# Shaping a nanobody against a HicA family toxin

The target was a HicA family addiction module toxin from the Patescibacteria group, possibly a single domain of the full protein. The binder was a 116-residue nanobody. Every structure here was computed, and every outcome came from comparing predicted interfaces, with nothing measured.

Target sequence: MPRINSVHWKEFERFLLAVGCTFKREKGDHRVYWKEGVKRPIVLPRDTALPVFIILNNLKVLGITREEYLAYLKK

Starting nanobody: QLQLVESGGGLVQAGGSLRLSCTASGSLKFMGWFRQGPGKEREFVAYIKWSSGKTYYADSVKGRFTISRDNAKNTLYLQMNSLKSEDTAVYYCAATSTLRDDEVVWGKGTRVTVSS

Backbone model:
Amino acid sequence: MPRINSVHWKEFERFLLAVGCTFKREKGDHRVYWKEGVKRPIVLPRDTALPVFIILNNLKVLGITREEYLAYLKK
Amino acid sequence: QLQLVESGGGLVQAGGSLRLSCTASGSLKFMGWFRQGPGKEREFVAYIKWSSGKTYYADSVKGRFTISRDNAKNTLYLQMNSLKSEDTAVYYCAATSTLRDDEVVWGKGTRVTVSS
């Protein structure tokens, strides 16, 4: 089963931008992104080792599968 | 075999307080709280990095909720103050272990109902 590992928040931000999210604002220790068609903004804690449960939650909000995310990381 | 047991949910009046607990049975890297309100998708509430104790909060709870840990009891807490009706949800504990941080373990959830 493919693994999703913790990543630096900047690496996950790069993914968000690549899938069409737009930076909305930075508030304290997190950044907020928006993507047309999603029900709510994407919240990204500025954590150097972003927990997998945060990654998975954000993928769910985006409607992106684990497999699609892992395919992105291989590029 | 990381296992999580939540407790502390209940009925409380708006403006009141509750404290949730989650006890883990293994070594931890991250623990956090998520919640799912009626008719809504599960949303992030707060998490803590187990080794350092550093915390992160969702905007909607910052200043009202406090996440903390007791290393000796392997227990995560969520102190919820100034509760509002929109805080009504099933609260889930989530964790990753130091051994397999690519696997998330979820608790069964504990229900919090805030009446006005």
């Amino acid at each position: 089963m493919p693994r999703i590992n913790s990543v630096h928040w900047k690496e996950f931000e790069r993914f968000l931008l690549a899938v069409g999210c737009t930076f909305k604002r930075e508030k304290g220790d997190h950044r907020v992104y928006w993507k047309e068609g999603v029900k709510r903004p994407i919240v990204l804690p500025r954590d150097t080792a972003l927990p997998v449960f945060i990654i998975l939650n954000n993928l769910k909000v985006l409607g992106i599968t684990r497999e699609e995310y892992l395919a992105y990381l291989k590029k | 075999q990381l296992q999580l047991v939540e407790s502390g949910g209940g009925l409380v009046q708006a403006g009141g307080s509750l404290r949730l607990s989650c006890t883990a049975s293994g070594s931890l890297k991250f623990m956090g709280w998520f919640r799912q309100g009626p008719g809504k998708e599960r949303e992030f509430v707060a998490y803590i990095k187990w080794s350092s104790g550093k915390t992160y909060y969702a905007d909607s709870v910052k200043g009202r909720f406090t996440i903390s840990r007791d290393n000796a009891k392997n227990t995560l807490y969520l102190q919820m103050n100034s509760l509002k009706s929109e805080d009504t949800a099933v609260y889930y504990c989530a964790a990753t272990s130091t051994l397999r941080d690519d696997e998330v373990v979820w608790g069964k959830g504990t229900r919090v109902t805030v009446s006005s």

Numbering runs sequentially along each chain, without an antibody scheme.

In the starting model, the binder's F30, F34, F44, Y47, A94 and V104 gathered around a hydrophobic stretch of the target: P51, V52, F53 and I54. Polar contacts lay around it. Binder K49 formed a salt bridge with target D47, binder D102 formed another with target R3, and binder D101 hydrogen-bonded to target S6. This design was the first lead, and each candidate was built from and compared with the current lead.

## 1. Y47→Q

Y47→Q was a large predicted regression from the starting design. The tyrosine had rested against target P45, D47, P51, F53 and I54, with a hydrogen bond to D47. With glutamine, the binder could not be placed reliably. Glutamine can hydrogen-bond, but it probably could not replace the ring's broad surface. Y47 stayed.

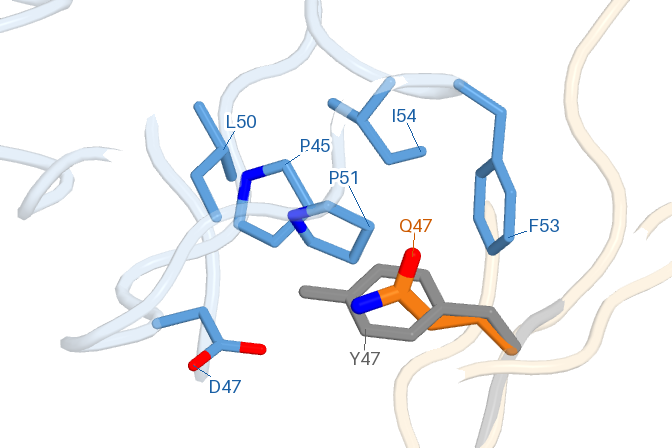
Y47→Q laid onto the earlier pose, with the old side chain gray, the new one orange, and target P45, D47, P51, F53 and I54 blue. In every panel, a dashed line is a polar contact in that particular model; some don't hold up in repeat predictions, and the text doesn't count them.

## 2. F30→Y/D101→N

This pair proved neutral for predicted binding, and the lead was unchanged. Like phenylalanine, Y30 lay against target P51 and F53, and it added a hydrogen bond to the backbone of target A49. N101 lost the hydrogen bond to target S6. The effects may have cancelled, or both may have been small.

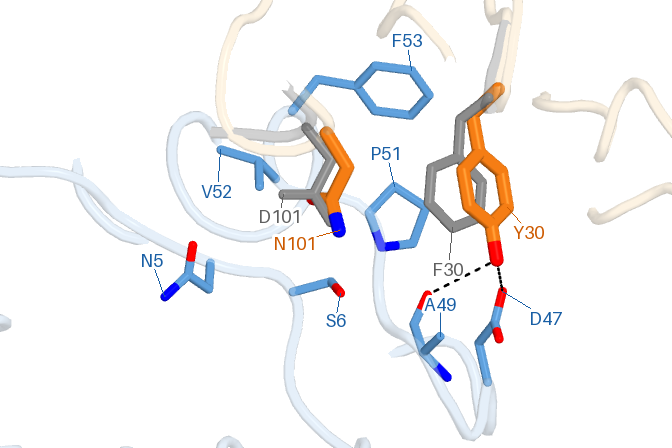
F30→Y/D101→N with target S6, A49, P51 and F53.

## 3. K49→Y

The computed verdict on K49→Y was a loss. Lysine had paired with the negative charge of target D47, whereas the uncharged tyrosine found no lasting contact. Losing that salt bridge was the likely cost, and K49 was kept.

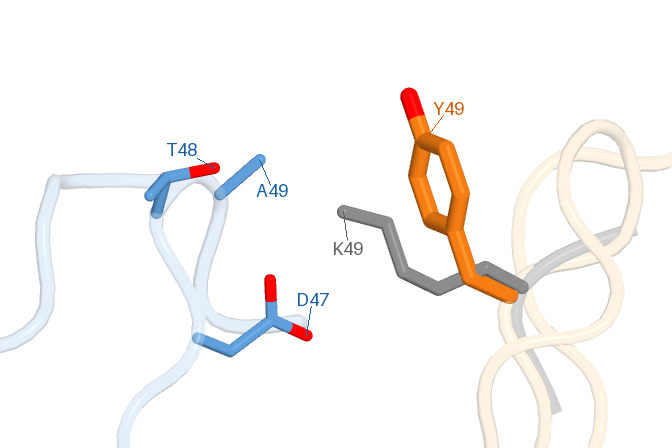
K49→Y beside target D47, T48 and A49.

## 4. F30→H

F30→H brought a gain in predicted complex formation and became the current lead. Histidine preserved the packing against target P51 and F53 and hydrogen-bonded to the backbone of target A49. Binder T96 also came into contact with target F53. A compact ring with polar nitrogens seemed to suit this spot, where hydrophobic side chains meet accessible backbone.

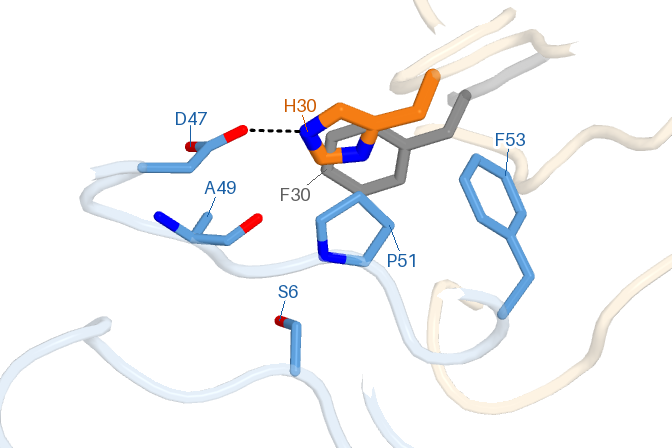
F30→H with target A49, P51 and F53.

## 5. H30→W

After H30→W, the binder was predicted to hold more loosely, so histidine stayed. Tryptophan still reached target P51 and F53, but the bond to target A49 disappeared, and binder A94 and T96 both lost touch with F53. The bulkier ring may have held its neighbours away from the target.

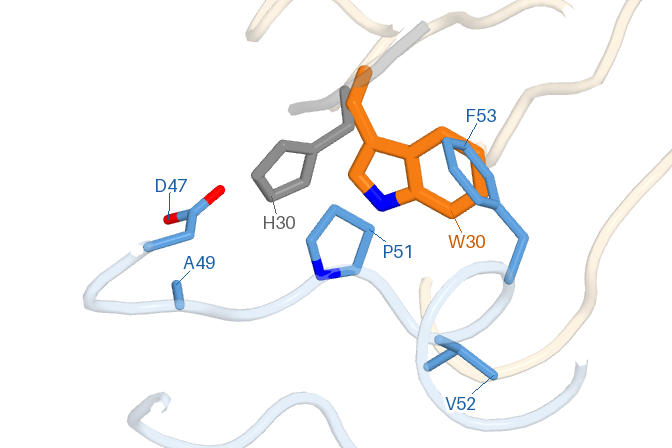
H30→W with target A49, P51, V52 and F53.

## 6. H30→Y

H30→Y was a modelled step back from the current lead and was dropped. Tyrosine kept the contacts with target P51 and F53 but lacked the bond to target A49. It had made that bond in candidate 2, so histidine's advantage may have been a size and geometry that made the bond easier to form.

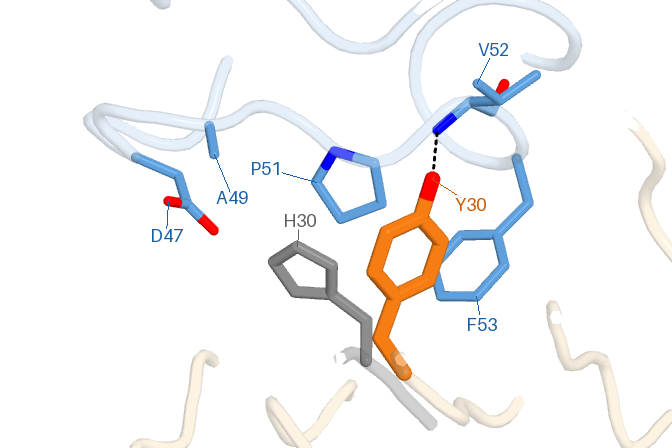
H30→Y with target A49, P51 and F53.

## 7. D102→N

D102→N amounted to a neutral substitution for predicted binding and was not adopted. Asparagine gave up the salt bridge with target R3, but still lay against it and also touched target N5. A polar side chain of the same shape apparently served about as well as the charged one.

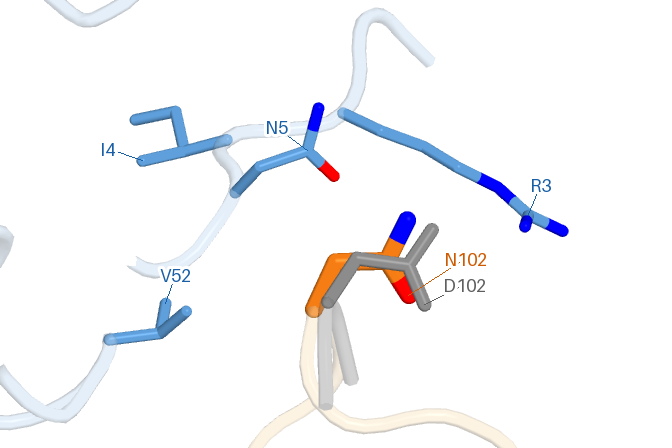
D102→N near target R3, I4 and N5.

## 8. G32→N

For G32→N, the prediction was a heavy loss. Glycine had only grazed target F53, yet replacing it left no dependable model of the complex. Having no side chain, glycine may have left room for the target's ring or accommodated the nanobody's own fold. It was retained.

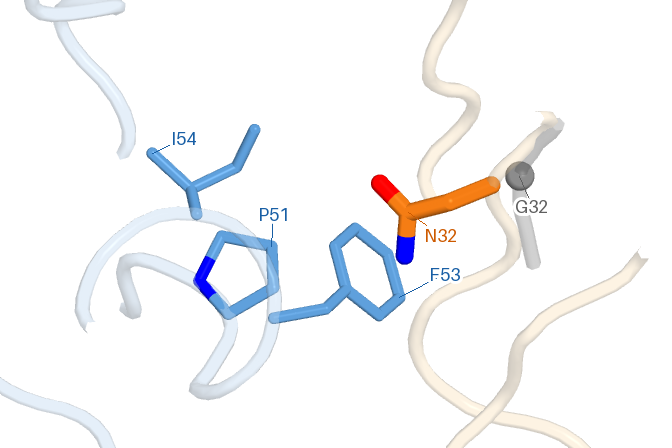
G32→N laid onto the earlier pose, with target P51, F53 and I54.

## 9. Y47→H

Y47→H sharply set back predicted complex formation and was discarded. Tyrosine had spanned target P45, P51, F53 and I54 while hydrogen-bonding to D47, and the histidine variant found no convincing placement. As with glutamine, the likely shortfall was in reach and hydrophobic surface.

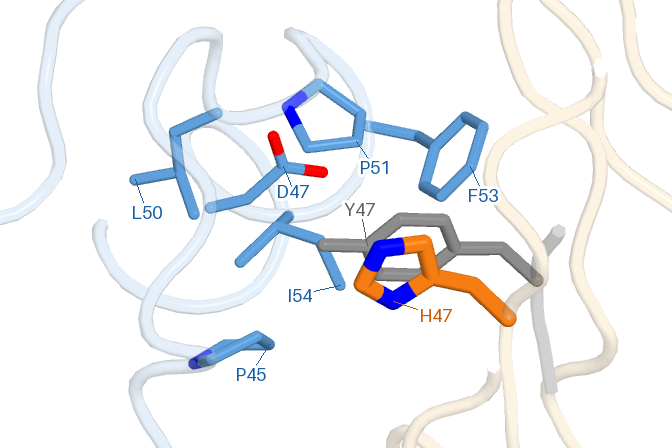
Y47→H with target P45, D47, P51, F53 and I54.

## 10. A94→K

With A94→K, the binder was expected to bind far more loosely, and alanine stayed. Its methyl group had sat against target F53, while the lysine variant had no trustworthy pose. A long, charged side chain probably fitted poorly in this close, hydrophobic space.

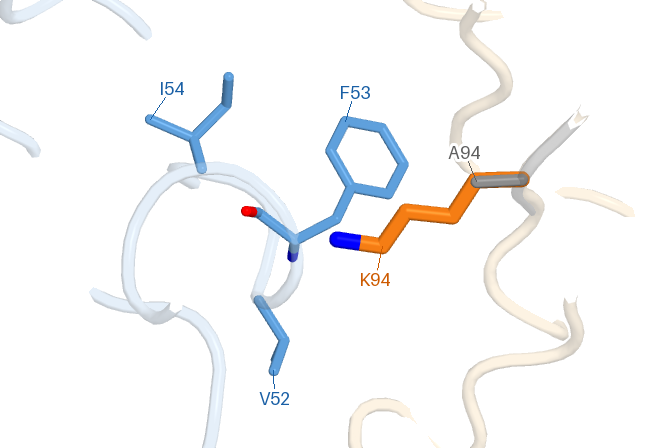
A94→K laid onto the earlier pose, with target V52, F53 and I54.

## 11. G32→W

G32→W was a large computed regression from the current lead. Glycine's faint contact with target F53 again gave way to an uncertain complex. With both a polar amide and a large aromatic faring badly, the trouble seemed to lie in space or backbone shape more than polarity. G32 remained.

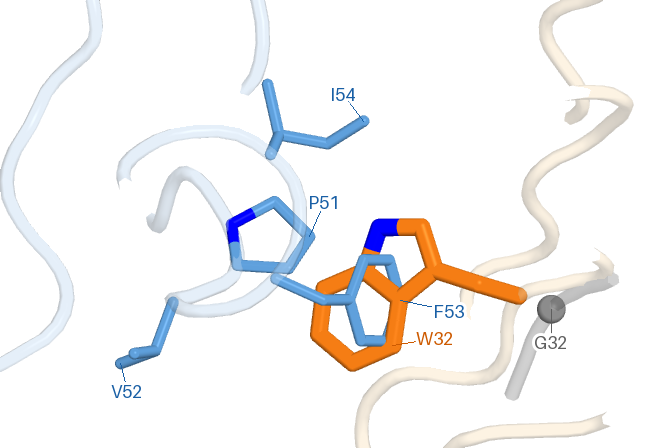
G32→W laid onto the earlier pose, with target P51, V52, F53 and I54.

## 12. T55→S/E103→I

This pair was an upgrade to predicted binding, and both substitutions entered the current lead. Binder position 55 only brushed target D29 before and after, and position 103 had no persistent contact either way. Elsewhere, binder D101 gained a hydrogen bond to target N5. The loop carrying it may have shifted, but neither substitution could be credited alone.

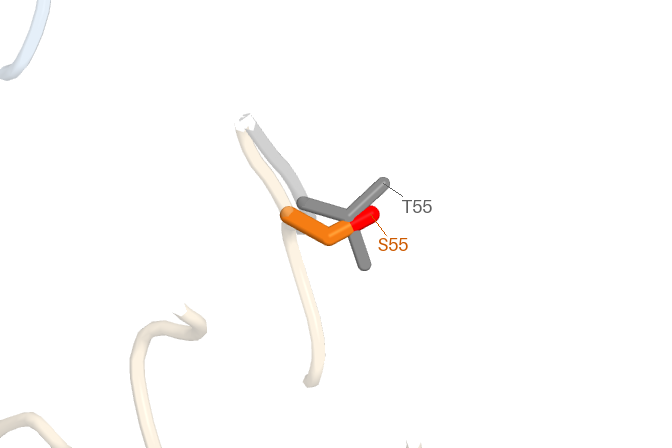
T55→S, with no target residue close enough to be drawn.

## 13. L28→I

The modelled verdict on L28→I was a gain, and it was carried forward. Neither isomer made sustained contact with the target, and binder A94 lost its packing against target F53. The contacts did not explain the improvement.

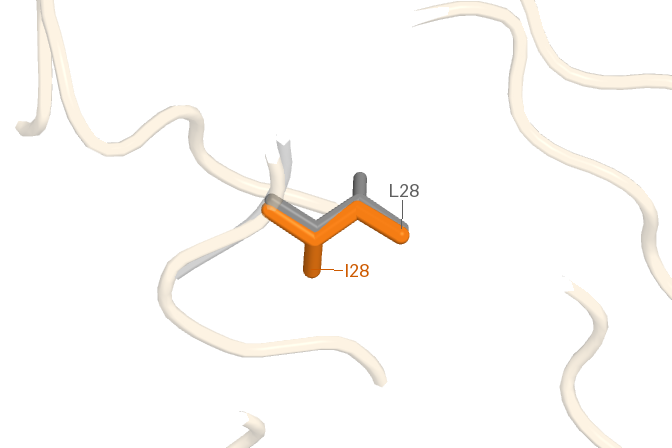
L28→I, with no target residue near enough to show.

## 14. T96→Y

T96→Y caused a large loss in predicted complex formation, leaving the lead as it was. Threonine had lain against target F53, and with tyrosine no reliable arrangement emerged. As at binder positions 32 and 94, added bulk probably crowded the target's ring.

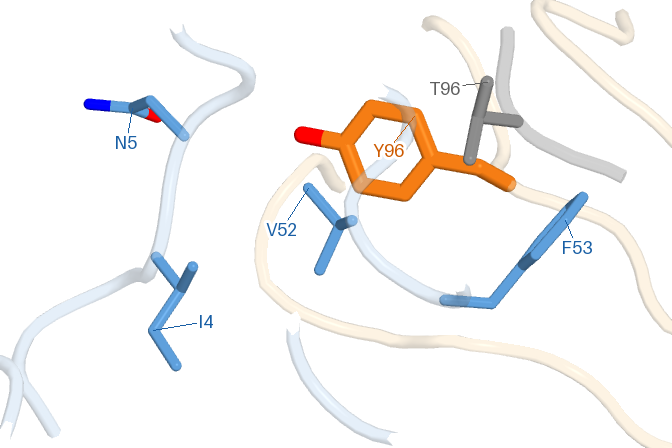
T96→Y with target I4, N5, V52 and F53.

## 15. K49→R/D102→I

After K49→R/D102→I, predicted binding was much weaker, and neither was kept. Arginine preserved the salt bridge to target D47 but lost the hydrogen bond that lysine by now made to target T48. Isoleucine still touched target R3 and N5, without the salt bridge to R3.

Binder A94 regained target F53, but hydrogen bonds from binder K29 to target S6 and from binder D101 to target N5 vanished. The thinner polar network was a plausible cause, though either substitution could have been responsible.

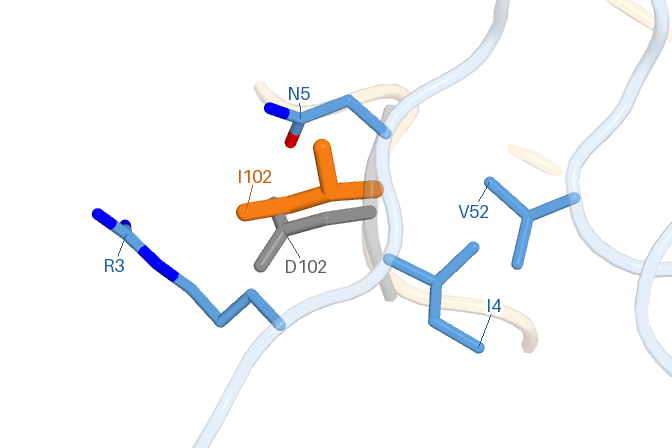
D102→I with target R3, I4, N5 and V52.

## 16. S55→T/T98→V

This candidate showed essentially no predicted change from the current lead, which stood. Binder position 55 still only skimmed target D29, position 98 had no stable contact in either form, and binder A94 returned to target F53. That restoring threonine cost nothing evident hinted that E103→I mattered more in candidate 12, although T98→V clouded the comparison.

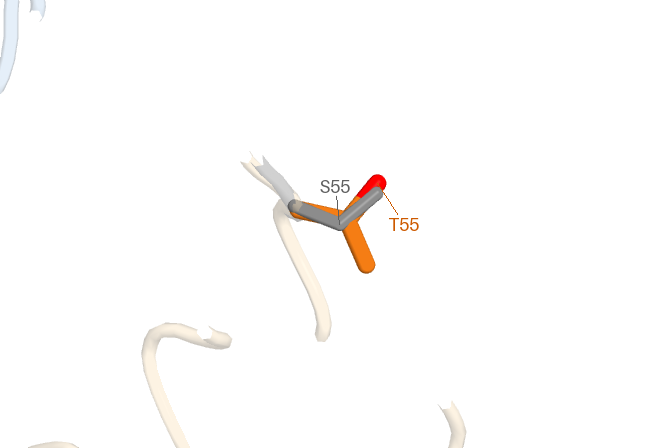
S55→T, with no target residue within drawing range.

## 17. D102→S

D102→S was a downgrade to modelled binding and was set aside. Serine stayed against target R3 and N5 but lost the salt bridge, and the bonds from binder K29 to target S6 and binder D101 to target N5 went too. Since asparagine had been tolerated in an earlier lead, charge alone was an unlikely explanation. Serine may have been too small to support the surrounding contacts.

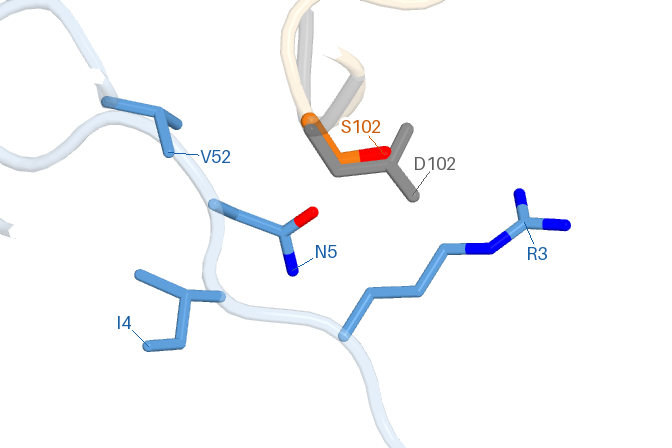
D102→S with target R3, I4 and N5.

## 18. R100→S/D101→N

The computed result for R100→S/D101→N was a severe loss, and the pair was rejected. Serine removed a positive charge from beside the similarly charged target R3, but made no regular contact itself. N101 lost the hydrogen bonds to target N5 and S6. Binder H30 also lost a hydrogen bond to target D47, and binder D102 slipped off target N5.

Those losses apparently outweighed any relief from repulsion. D101→N had been part of a neutral pair in candidate 2, however, so it could not be singled out.

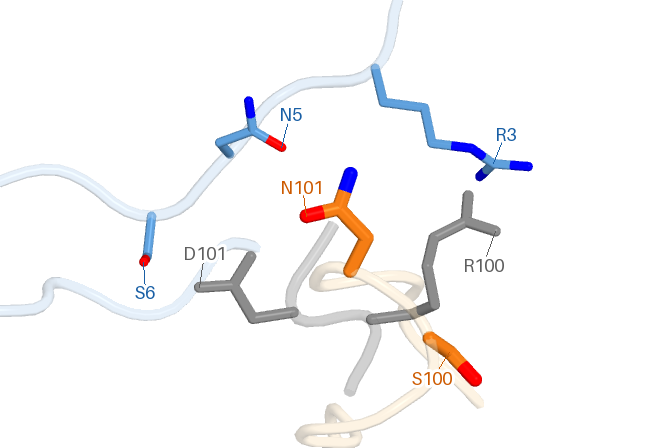
R100→S/D101→N with target R3, N5 and S6.

## What this target wants from a binder

The best design was candidate 13, carrying L28→I/F30→H/T55→S/E103→I. Its predicted binding was far better than the starting design's, and its interface was modelled with confidence.

Final nanobody: QLQLVESGGGLVQAGGSLRLSCTASGSIKHMGWFRQGPGKEREFVAYIKWSSGKSYYADSVKGRFTISRDNAKNTLYLQMNSLKSEDTAVYYCAATSTLRDDIVVWGKGTRVTVSS

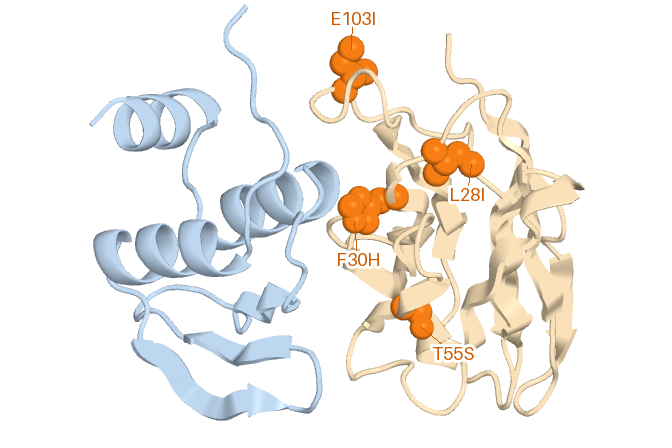
The final complex, with the target pale blue, the binder pale orange and the side chains that differ from the start as orange spheres.

The predictions favored a close fit around target P51, F53 and I54. On the binder, that meant tyrosine at 47 for broad packing and a hydrogen bond, and histidine at 30 for packing and a bond to the target's backbone. Binder F34, F44 and V104 added hydrophobic contact but were never varied. Near target F53, the models preferred the binder's small G32, A94 and T96.

Around that core, they favored polar partners: binder K49 for target D47 and T48, and aspartate or the similarly shaped asparagine at binder 102 for target R3. Binder D101 bonded to target N5 and S6, though its contribution was never isolated. Binder I28 and the S55/I103 pair were favored despite having little or no direct contact.

The predictions argued against glutamine or histidine at binder position 47, rings larger than histidine at 30, tyrosine at 49 and serine at 102. They also weighed heavily against K49→R/D102→I and R100→S/D101→N, and against added bulk at binder positions 32, 94 and 96.